# Shaping an antibody against an archaeal SprT-like protein

The target is a SprT-like domain-containing protein from Archaea, possibly one domain of it.

Target sequence: MRDQQWLIDRLDHMWMLLFPDIERKNTVVIRWKGKWKNKFGHIKMLKNKDTEIVVNALLAHEEVPEGMIDATIAHELVHYMHGFQSPHPRLYKHPHAGGIVTRELKRRGFGHVLVVEREFLKNDWYKLHRELTGQKPRSFLQKFFG

Starting antibody Fv: VH: QVQLQHSGGGLEQPGGSLRISCAASGFTLDDAAMSWVRQAPGKGLQWVSTINLEIGRFHYADSVRGRFTVSRDTSKNMVYLQMNSLRVEDTALYYCVKPEDVTLFWGQGTLVTVSS VL: DIQMTQSPATLSVSPGETVTLSCRASQSVLLAVAWYRHKAGQAPMILVSGLNTRASGAPARFSGSGYGTEFTLTITSLQSEDFAVYYCLQYVSYLYTFGQGTKVEVK

Folding the sequences together gives this model.
């Protein structure tokens, strides 16, 4: 079950596995939110100076490969280490300029996580998104009474 | 053709030192990660060390930390393993390994024998 | 350290059979698992890595699957050269951990 505690545990595992050298300089929280078609997650510094990582809540669905959640978390942790929405020194002017996220993941030996994202986006995501957000269950009463 | 060519193996006594090396051909190593892996007689494979100059990291298995030093000469397309304070259990066939994201390339190995 | 546990330890089979070898990681290694075949006196032959990327020169009869902690290698229609020891390994962050091996031997 991909509940809130599962997502917290996943963040901690990914941090220890992928970025053991990157200090957690503030409180970093993570949660499920949103049903976005073109966004899997984001990172935001809150007013209290905590960093919040958000993962698209549709990725909690069982048909979504766990690797999509991992890829999303890894992406946001790269932003954190590059100083975006984070107490770390800002290393780049723009968070996605010149493929800096891809380059960071590859040089750390995690470029394979991007394969999962690419294949899921190419083959499955938009169909699944439409099924989860564009189709409403029809009850027997809705069919019968309108 | 991508190849990894080993050299520098041989016989040494416990407490001695030896340096083994690996040359890449068919591609340029640059600062990409390179690893050493060994297989002792009758045993499975064991990771020894990784150098990743892209992120400035040097990693060692607990069994060799403090005794072995991994290094690289990028201009010569070479990676090295300096083995000091050798022990009998360091006897193995040593391989260098070049990772690509989802593919691994292996050399043929070089034998290091440590015995009295 | 991430431990890789292979099963079975030994598998006795006949040529032409289809077999499945298993590998379990003690914690998630995402898809960063490779399988290799090793015969004494030879360099290891990498067969598949990642989701199911077959290494150059590896026969089509080898396929891999898994994500996270559970991984399999399937060998369809075993050939005579396939009687060997098979290892899984994880390579997350290029810090390798190897399984203890599965010996595939002729029945």
């Amino acid at each position: 079950m991909r509940d809130q505690q599962w997502l917290i545990d996943r963040l901690d595992h990914m941090w220890m596995l992928l970025f053991p050298d990157i200090e957690r300089k503030n409180t970093v929280v993570i949660r499920w939110k949103g049903k976005w078609k073109n966004k899997f997650g984001h990172i935001k510094m809150l007013k209290n100076k905590d960093t919040e990582i958000v993962v698209n809540a549709l990725l909690a669905h069982e048909e979504v490969p766990e690797g999509m959640i991992d890829a999303t978390i890894a992406h946001e942790l790269v932003h954190y280490m590059h100083g975006f929405q984070s107490p770390h020194p800002r290393l780049y002017k723009h968070p996605h300029a010149g493929g800096i996220v891809t380059r960071e993941l590859k040089r750390r030996g995690f470029g394979h996580v991007l394969v999962v994202e690419r294949e899921f986006l190419k083959n499955d995501w938009y169909k699944l998104h439409r099924e989860l957000t564009g189709q409403k269950p029809r009850s027997f009463l809705q069919k019968f009474f309108g | 053709q991508v190849q990894l060519q080993h050299s520098g193996g041989g016989l040494e006594q416990p407490g001695g030192s030896l340096r083994i090396s690996c040359a890449a051909s068919g591609f340029t190593l640059d600062d990409a990660a390179m690893s050493w892996v060994r297989q002792a007689p009758g045993k499975g494979l064991q990771w020894v060390s990784t150098i990743n100059l892209e992120i400035g990291r040097f990693h060692y298995a607990d069994s060799v930390r403090g005794r072995f030093t991994v290094s690289r000469d990028t201009s010569k397309n070479m990676v090295y393993l300096q083995m000091n304070s050798l022990r009998v259990e360091d006897t193995a066939l040593y391989y260098c390994v070049k990772p690509e994201d989802v593919t691994l390339f292996w050399g043929q190995g070089t034998l290091v024998t440590v015995s009295s | 350290d991430i431990q890789m546990t292979q099963s079975p330890a030994t598998l006795s089979v006949s040529p032409g059979e289809t077999v499945t070898l298993s590998c379990r990681a003690s914690q998630s290694v995402l898809l960063a698992v490779a399988w290799y075949r090793h015969k004494a006196g030879q360099a290891p032959m990498i067969l598949v890595s990642g989701l199911n990327t077959r290494a150059s020169g590896a026969p089509a009869r080898f396929s891999g699957s898994g994500y996270g902690t559970e991984f399999t290698l399937t060998i369809t229609s075993l050939q005579s050269e396939d009687f060997a020891v098979y290892y899984c390994l994880q390579y997350v962050s290029y810090l390798y951990t190897f399984g203890q091996g599965t010996k595939v031997e002729v029945k």

The site is mostly helical. It includes nonpolar Met14, Leu17, Leu18 and Phe110, polar His13, Asp70, Lys106, Arg107 and His112, and loop residues Pro20, Asp21 and Gly109.

Binder residues are marked HC (heavy chain) or LC (light chain), and unmarked residues are the target's. Numbering runs sequentially along each chain. All structures and binding outcomes here come from computation, not measurement.

## HC Asp101 to His; LC Leu30 to Ala, LC Ala32 to Thr, LC Ser93 to Thr

In which direction do these replacements shift the starting design's affinity?

Result: Downward; predicted affinity drops sharply.

Originally, LC Leu30 in CDR-L1 lies against Met14, Leu17, Asp70 and His112. LC Ala32 meets His112, HC Asp101 meets Lys106, and LC Ser93 hydrogen-bonds to the Leu17 backbone. Alanine probably covers less nonpolar surface than leucine, but the variant cannot be placed reliably. The start remains the working design.

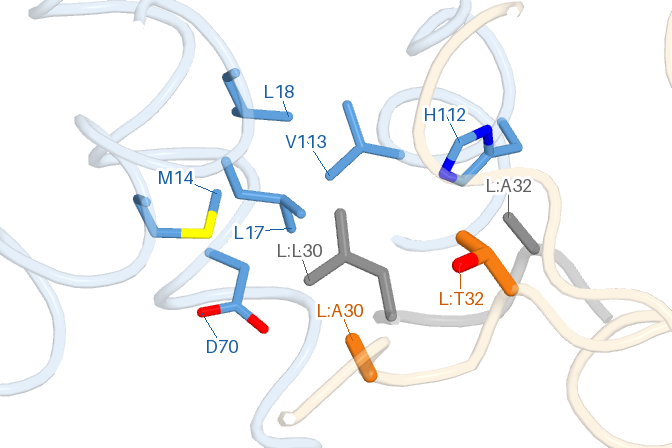
LC Leu30 to Ala and LC Ala32 to Thr, overlaid on the earlier pose near Met14 and His112, with old side chains gray, new ones orange and target residues blue. In every panel, a dashed line is a polar contact in that particular model; a bond that most other predictions lack is treated as absent in the text.

## HC Glu54 to Ala; LC Leu30 to Phe

Does this variant bind more tightly or more loosely than the working design?

Result: More tightly, by prediction, and it becomes the working design.

LC Phe30 keeps Met14 and Asp70 and trades Leu17 and His112 for His13 and Phe110, plausible partners for an aromatic ring. In CDR-H2, HC Ala54 still touches Arg107 and adds a backbone hydrogen bond to it. The gain comes despite losing HC Asn52's hydrogen bond to Arg107 and HC Arg57's salt bridge with Asp21.

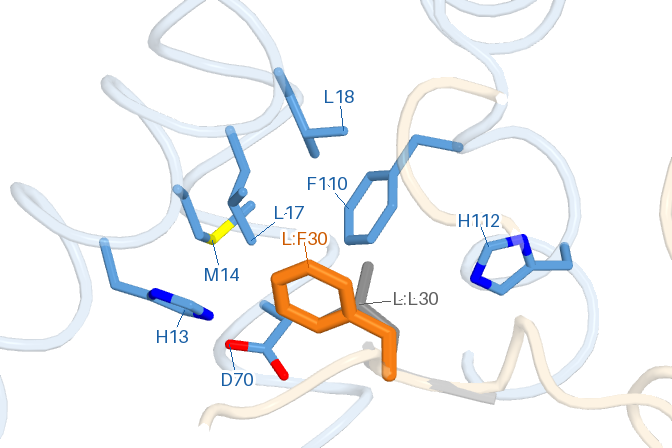
LC Leu30 to Phe among His13, Met14, Asp70 and Phe110.

## HC Asp101 to Ser; LC Tyr94 to Asp

What is the likely effect of this pair?

Result: Likely a large loss in binding.

In CDR-H3, HC Ser101 gives up aspartate's salt bridge with Lys106. In CDR-L3, LC Tyr94 hydrogen-bonds to the Lys106 and Gly109 backbones, whereas aspartate makes no lasting contact. Both new side chains may be too short.

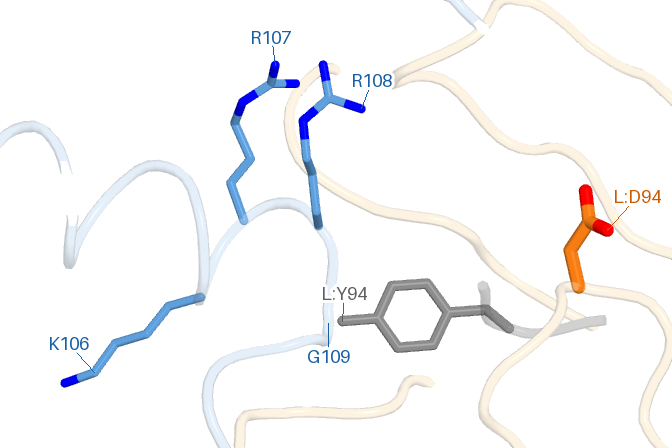
LC Tyr94 to Asp near Lys106 and Gly109.

## HC Arg57 to Leu; LC Ser93 to Glu

How should this variant rank against the working design?

Result: Far below it in predicted binding.

HC Arg57 rests on Pro20, which leucine only grazes. LC Glu93 loses serine's hydrogen bond to the Leu17 backbone, and the binder shifts position. A carboxylate may be poorly suited to these nonpolar surroundings.

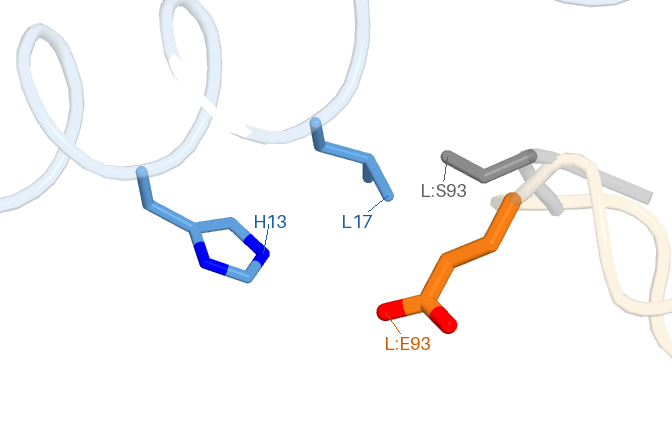
LC Ser93 to Glu near His13 and Leu17, with the old binder overlaid on the new pose.

## LC Ser28 to Gln, LC Ala32 to Met

Do these replacements improve or worsen binding?

Result: They are predicted to worsen it greatly.

Beforehand, LC Ser28 hydrogen-bonds through its backbone to His13, and LC Ala32 brushes His112. Longer side chains might disturb CDR-L1, but without a dependable model of the complex the cause stays open.

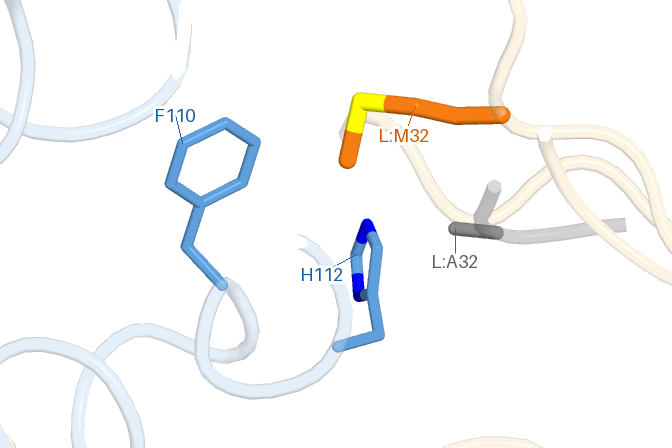
LC Ala32 to Met, overlaid on the earlier pose near Phe110 and His112.

## LC Ser93 to Glu, LC Tyr94 to Leu

Is this variant worse at binding than the working design?

Result: Yes, it is computed to be far worse.

LC Glu93 exchanges the Leu17 hydrogen bond for contact with Pro20. LC Leu94 still touches Gly109 but lacks a hydroxyl, and the bonds to the Lys106 and Gly109 backbones disappear. New contacts elsewhere with Leu18, Val113 and Val116 apparently cannot compensate.

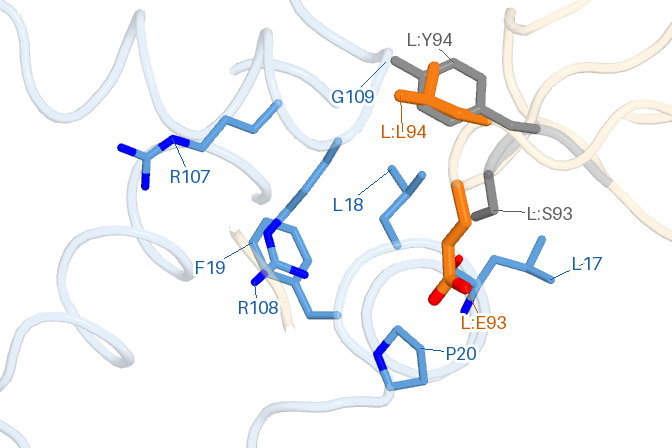
LC Ser93 to Glu and LC Tyr94 to Leu near Leu17, Pro20 and Gly109.

## HC Asn52 to Asp; LC Ser28 to Arg, LC Phe30 to Val, LC Ala32 to Gly

Which way does affinity move with these replacements?

Result: Downward; it likely falls a long way.

No trustworthy pose emerges. HC Asn52 and LC Ala32 have little contact to lose, so likelier causes are removing the LC Phe30 ring from Met14 and Phe110, or disturbing LC Ser28's bond to His13.

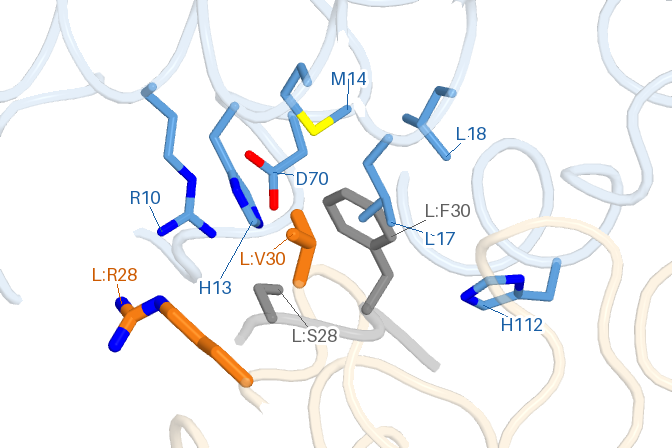
LC Phe30 to Val and LC Ser28 to Arg near Arg10, His13 and Met14.

## LC Phe30 to Asn, LC Leu31 to Ser

Would you expect tighter or looser binding from this pair?

Result: Much looser, the prediction says.

LC Asn30 hydrogen-bonds to Asp70 and keeps Phe110, but loses His13 and Met14. LC Ser31 only skims His112 and Val116, both of which leucine covers, and the backbone bond to His112 goes. One new polar bond seems a poor exchange for that buried surface.

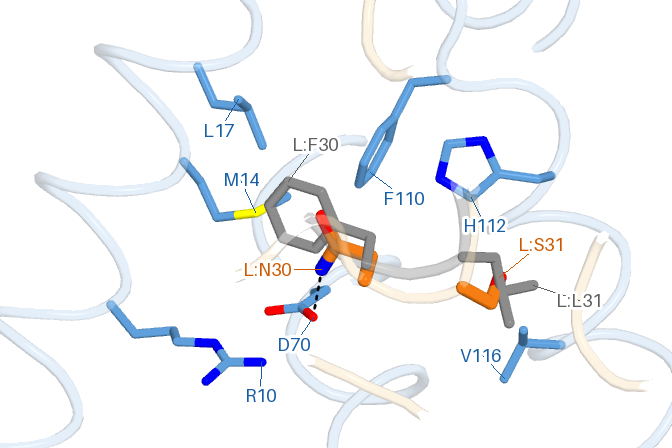
LC Phe30 to Asn and LC Leu31 to Ser near Asp70, Phe110 and His112.

## LC Ala32 to Leu, LC Ser93 to Gly

What effect are these replacements likely to have?

Result: Likely a gain in binding, and both join the working design.

LC Leu32 lightly touches Gly109 and Phe110 instead of His112, while LC Gly93 gives up the Leu17 hydrogen bond. These contacts do not explain the gain. It may be indirect, since LC Phe30 now reaches Leu18 and LC Leu31 reaches Phe110.

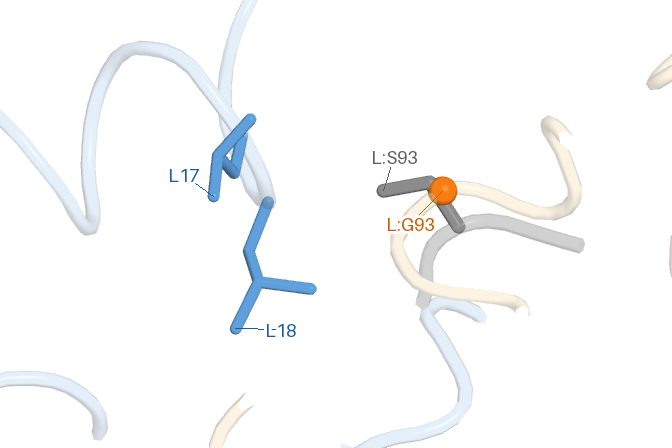
LC Ser93 to Gly beside Leu17 and Leu18.

## HC Gly56 to Asn, HC Phe58 to Ile, HC Pro99 to Arg, HC Thr103 to Asp

Where does this variant rank against the working design?

Result: Above it in predicted binding, so all four replacements carry forward.

None of the old residues holds the target steadily, and among the new ones only HC Arg99 does, lying against Gly109 and hydrogen-bonding to its backbone. Arginine's reach and hydrogen-bond donors suit an exposed carbonyl, though its contribution is not isolated. HC Asp101 also gains a bond to the Phe110 backbone and HC Ile55 meets Pro20, while LC Tyr94 loses its Gly109 bond.

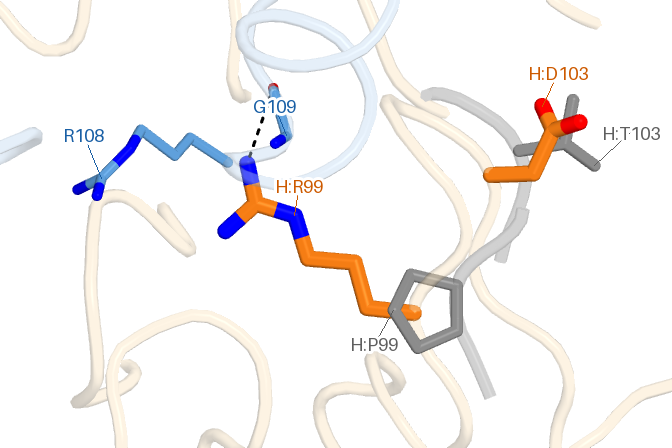
HC Pro99 to Arg and HC Thr103 to Asp, shown with Arg108 and Gly109.

## LC Leu31 to Ser, LC Thr53 to Ser

Can you tell whether this pair improves or worsens binding?

Result: It worsens predicted binding.

LC Leu31 covers Phe110 and His112, whereas serine merely brushes His112. LC position 53 has no stable contact either way, so lost packing against the two rings is the likelier cause. HC Asp101's bond to Phe110 also disappears.

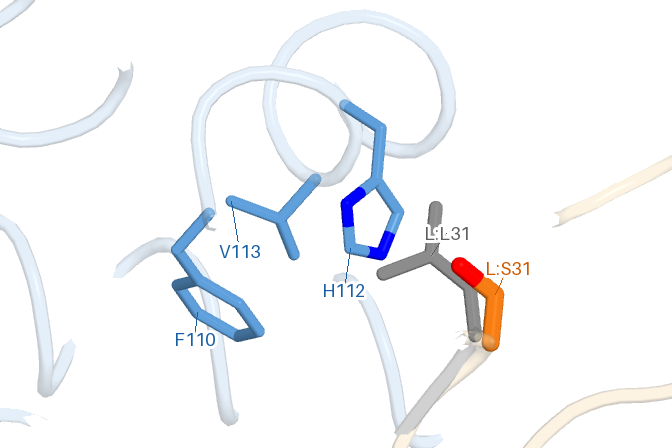
LC Leu31 to Ser near Phe110, His112 and Val113.

## HC Asp31 to Leu; LC Gly93 to Lys

Does this variant bind worse than the working design?

Result: Yes, far worse by prediction.

HC Asp31 only grazes Arg107, as LC Gly93 does Leu17. Lysine may crowd a charge against that nonpolar spot, but the variant's placement is too uncertain to tell.

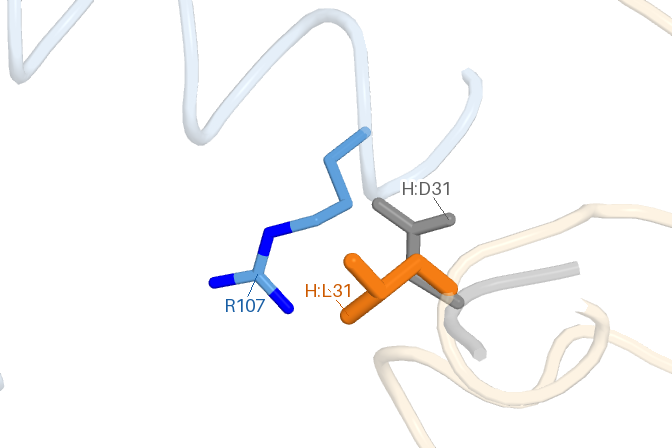
HC Asp31 to Leu near Arg107.

## LC Asn52 to Phe, LC Tyr91 to Phe

In which direction does this pair shift affinity?

Result: Neither; affinity is likely about unchanged.

Neither position engages the target steadily before or after, which probably explains the indifference. The working design stays as it is.

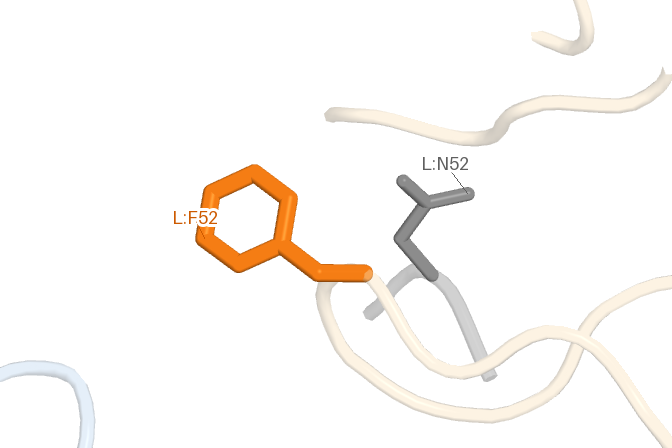
LC Asn52 to Phe, with no target residue close enough to draw.

## HC Arg99 to Asn, HC Val102 to Asn; LC Phe30 to Ile, LC Leu32 to Asn

Is binding tighter or looser with these replacements?

Result: It is expected to be far looser.

HC Asn99 loses arginine's hold on Gly109. LC Ile30 keeps Met14 and finds Leu17 and Val113, but leaves His13, Leu18, Asp70 and Phe110. New hydrogen bonds, from HC Asn102 to His112 and LC Asn32 to the Gly109 backbone, appear insufficient to offset this.

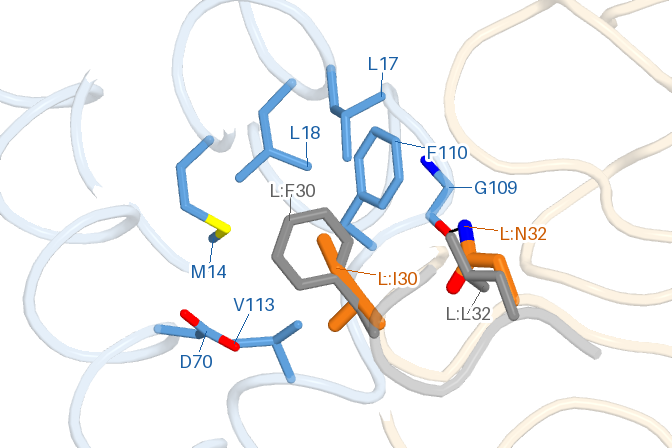
LC Phe30 to Ile and LC Leu32 to Asn near Met14, Gly109 and Phe110.

## HC Ile55 to Val, HC Asp101 to Tyr; LC Ser28 to His, LC Phe30 to Ser

What is the likely effect of this set?

Result: Likely a large loss in binding.

In the working design, HC Asp101 hydrogen-bonds to the backbones of Phe110, Gly111 and His112, which tyrosine probably cannot reproduce. Serine removes the LC Phe30 ring, and the other replacements alter residues touching Pro20, Asp21 and His13. With no reliable pose, any of them could be responsible.

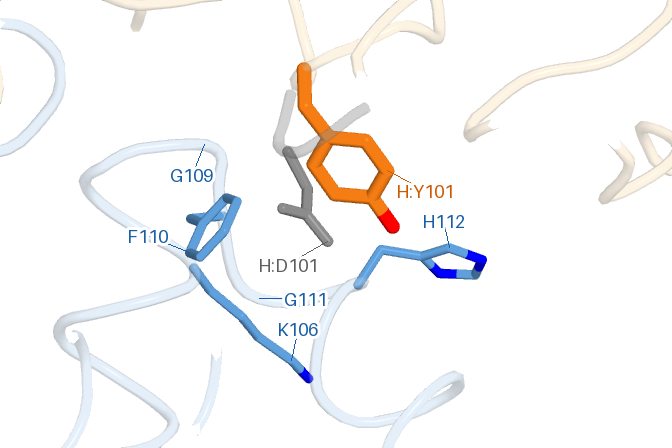
HC Asp101 to Tyr, overlaid on the earlier pose near Phe110, Gly111 and His112.

## What this target wants from a binder

The best design carries HC Glu54 to Ala, HC Gly56 to Asn, HC Phe58 to Ile, HC Pro99 to Arg and HC Thr103 to Asp, with LC Leu30 to Phe, LC Ala32 to Leu and LC Ser93 to Gly. It is predicted to bind far better than the start, through a confidently modelled interface.

Final sequence: VH: QVQLQHSGGGLEQPGGSLRISCAASGFTLDDAAMSWVRQAPGKGLQWVSTINLAINRIHYADSVRGRFTVSRDTSKNMVYLQMNSLRVEDTALYYCVKREDVDLFWGQGTLVTVSS VL: DIQMTQSPATLSVSPGETVTLSCRASQSVFLLVAWYRHKAGQAPMILVSGLNTRASGAPARFSGSGYGTEFTLTITSLQSEDFAVYYCLQYVGYLYTFGQGTKVEVK

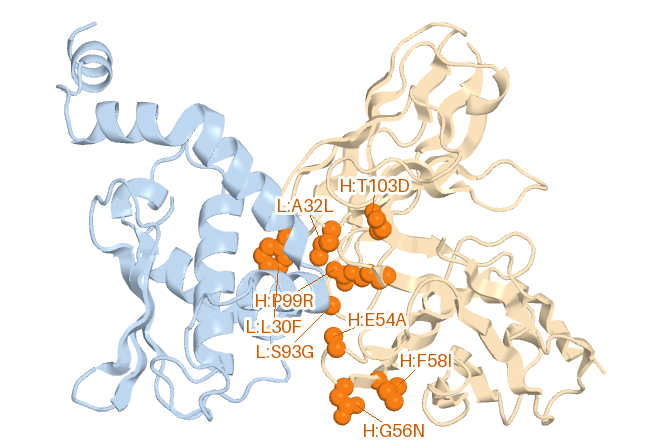
The final complex, with the target pale blue, the binder pale orange and side chains that differ from the start as orange spheres.

Because replacements always come in groups, individual preferences are inferences. The predictions favor an aromatic ring at LC 30 against Met14, Leu18 and Phe110, and leucine at LC 31 over Phe110 and His112. Around them, LC Ser28 bonds to His13, LC Val92 covers Leu17, and framework LC Tyr67 bonds to Asp70.

Along the target's exposed backbone, they favor hydrogen-bonding side chains: HC Arg99 at Gly109, HC Asp101 from Phe110 to His112, and HC Arg57 at Pro20. Small residues suit HC 54 and LC 93.

They disfavor smaller or polar residues at LC 30 and LC 31, long charged ones at LC 93, bulkier ones at LC 28, and replacing HC Asp101 or LC Tyr94. Above all, they favor adding hydrogen bonds while the nonpolar packing stays intact.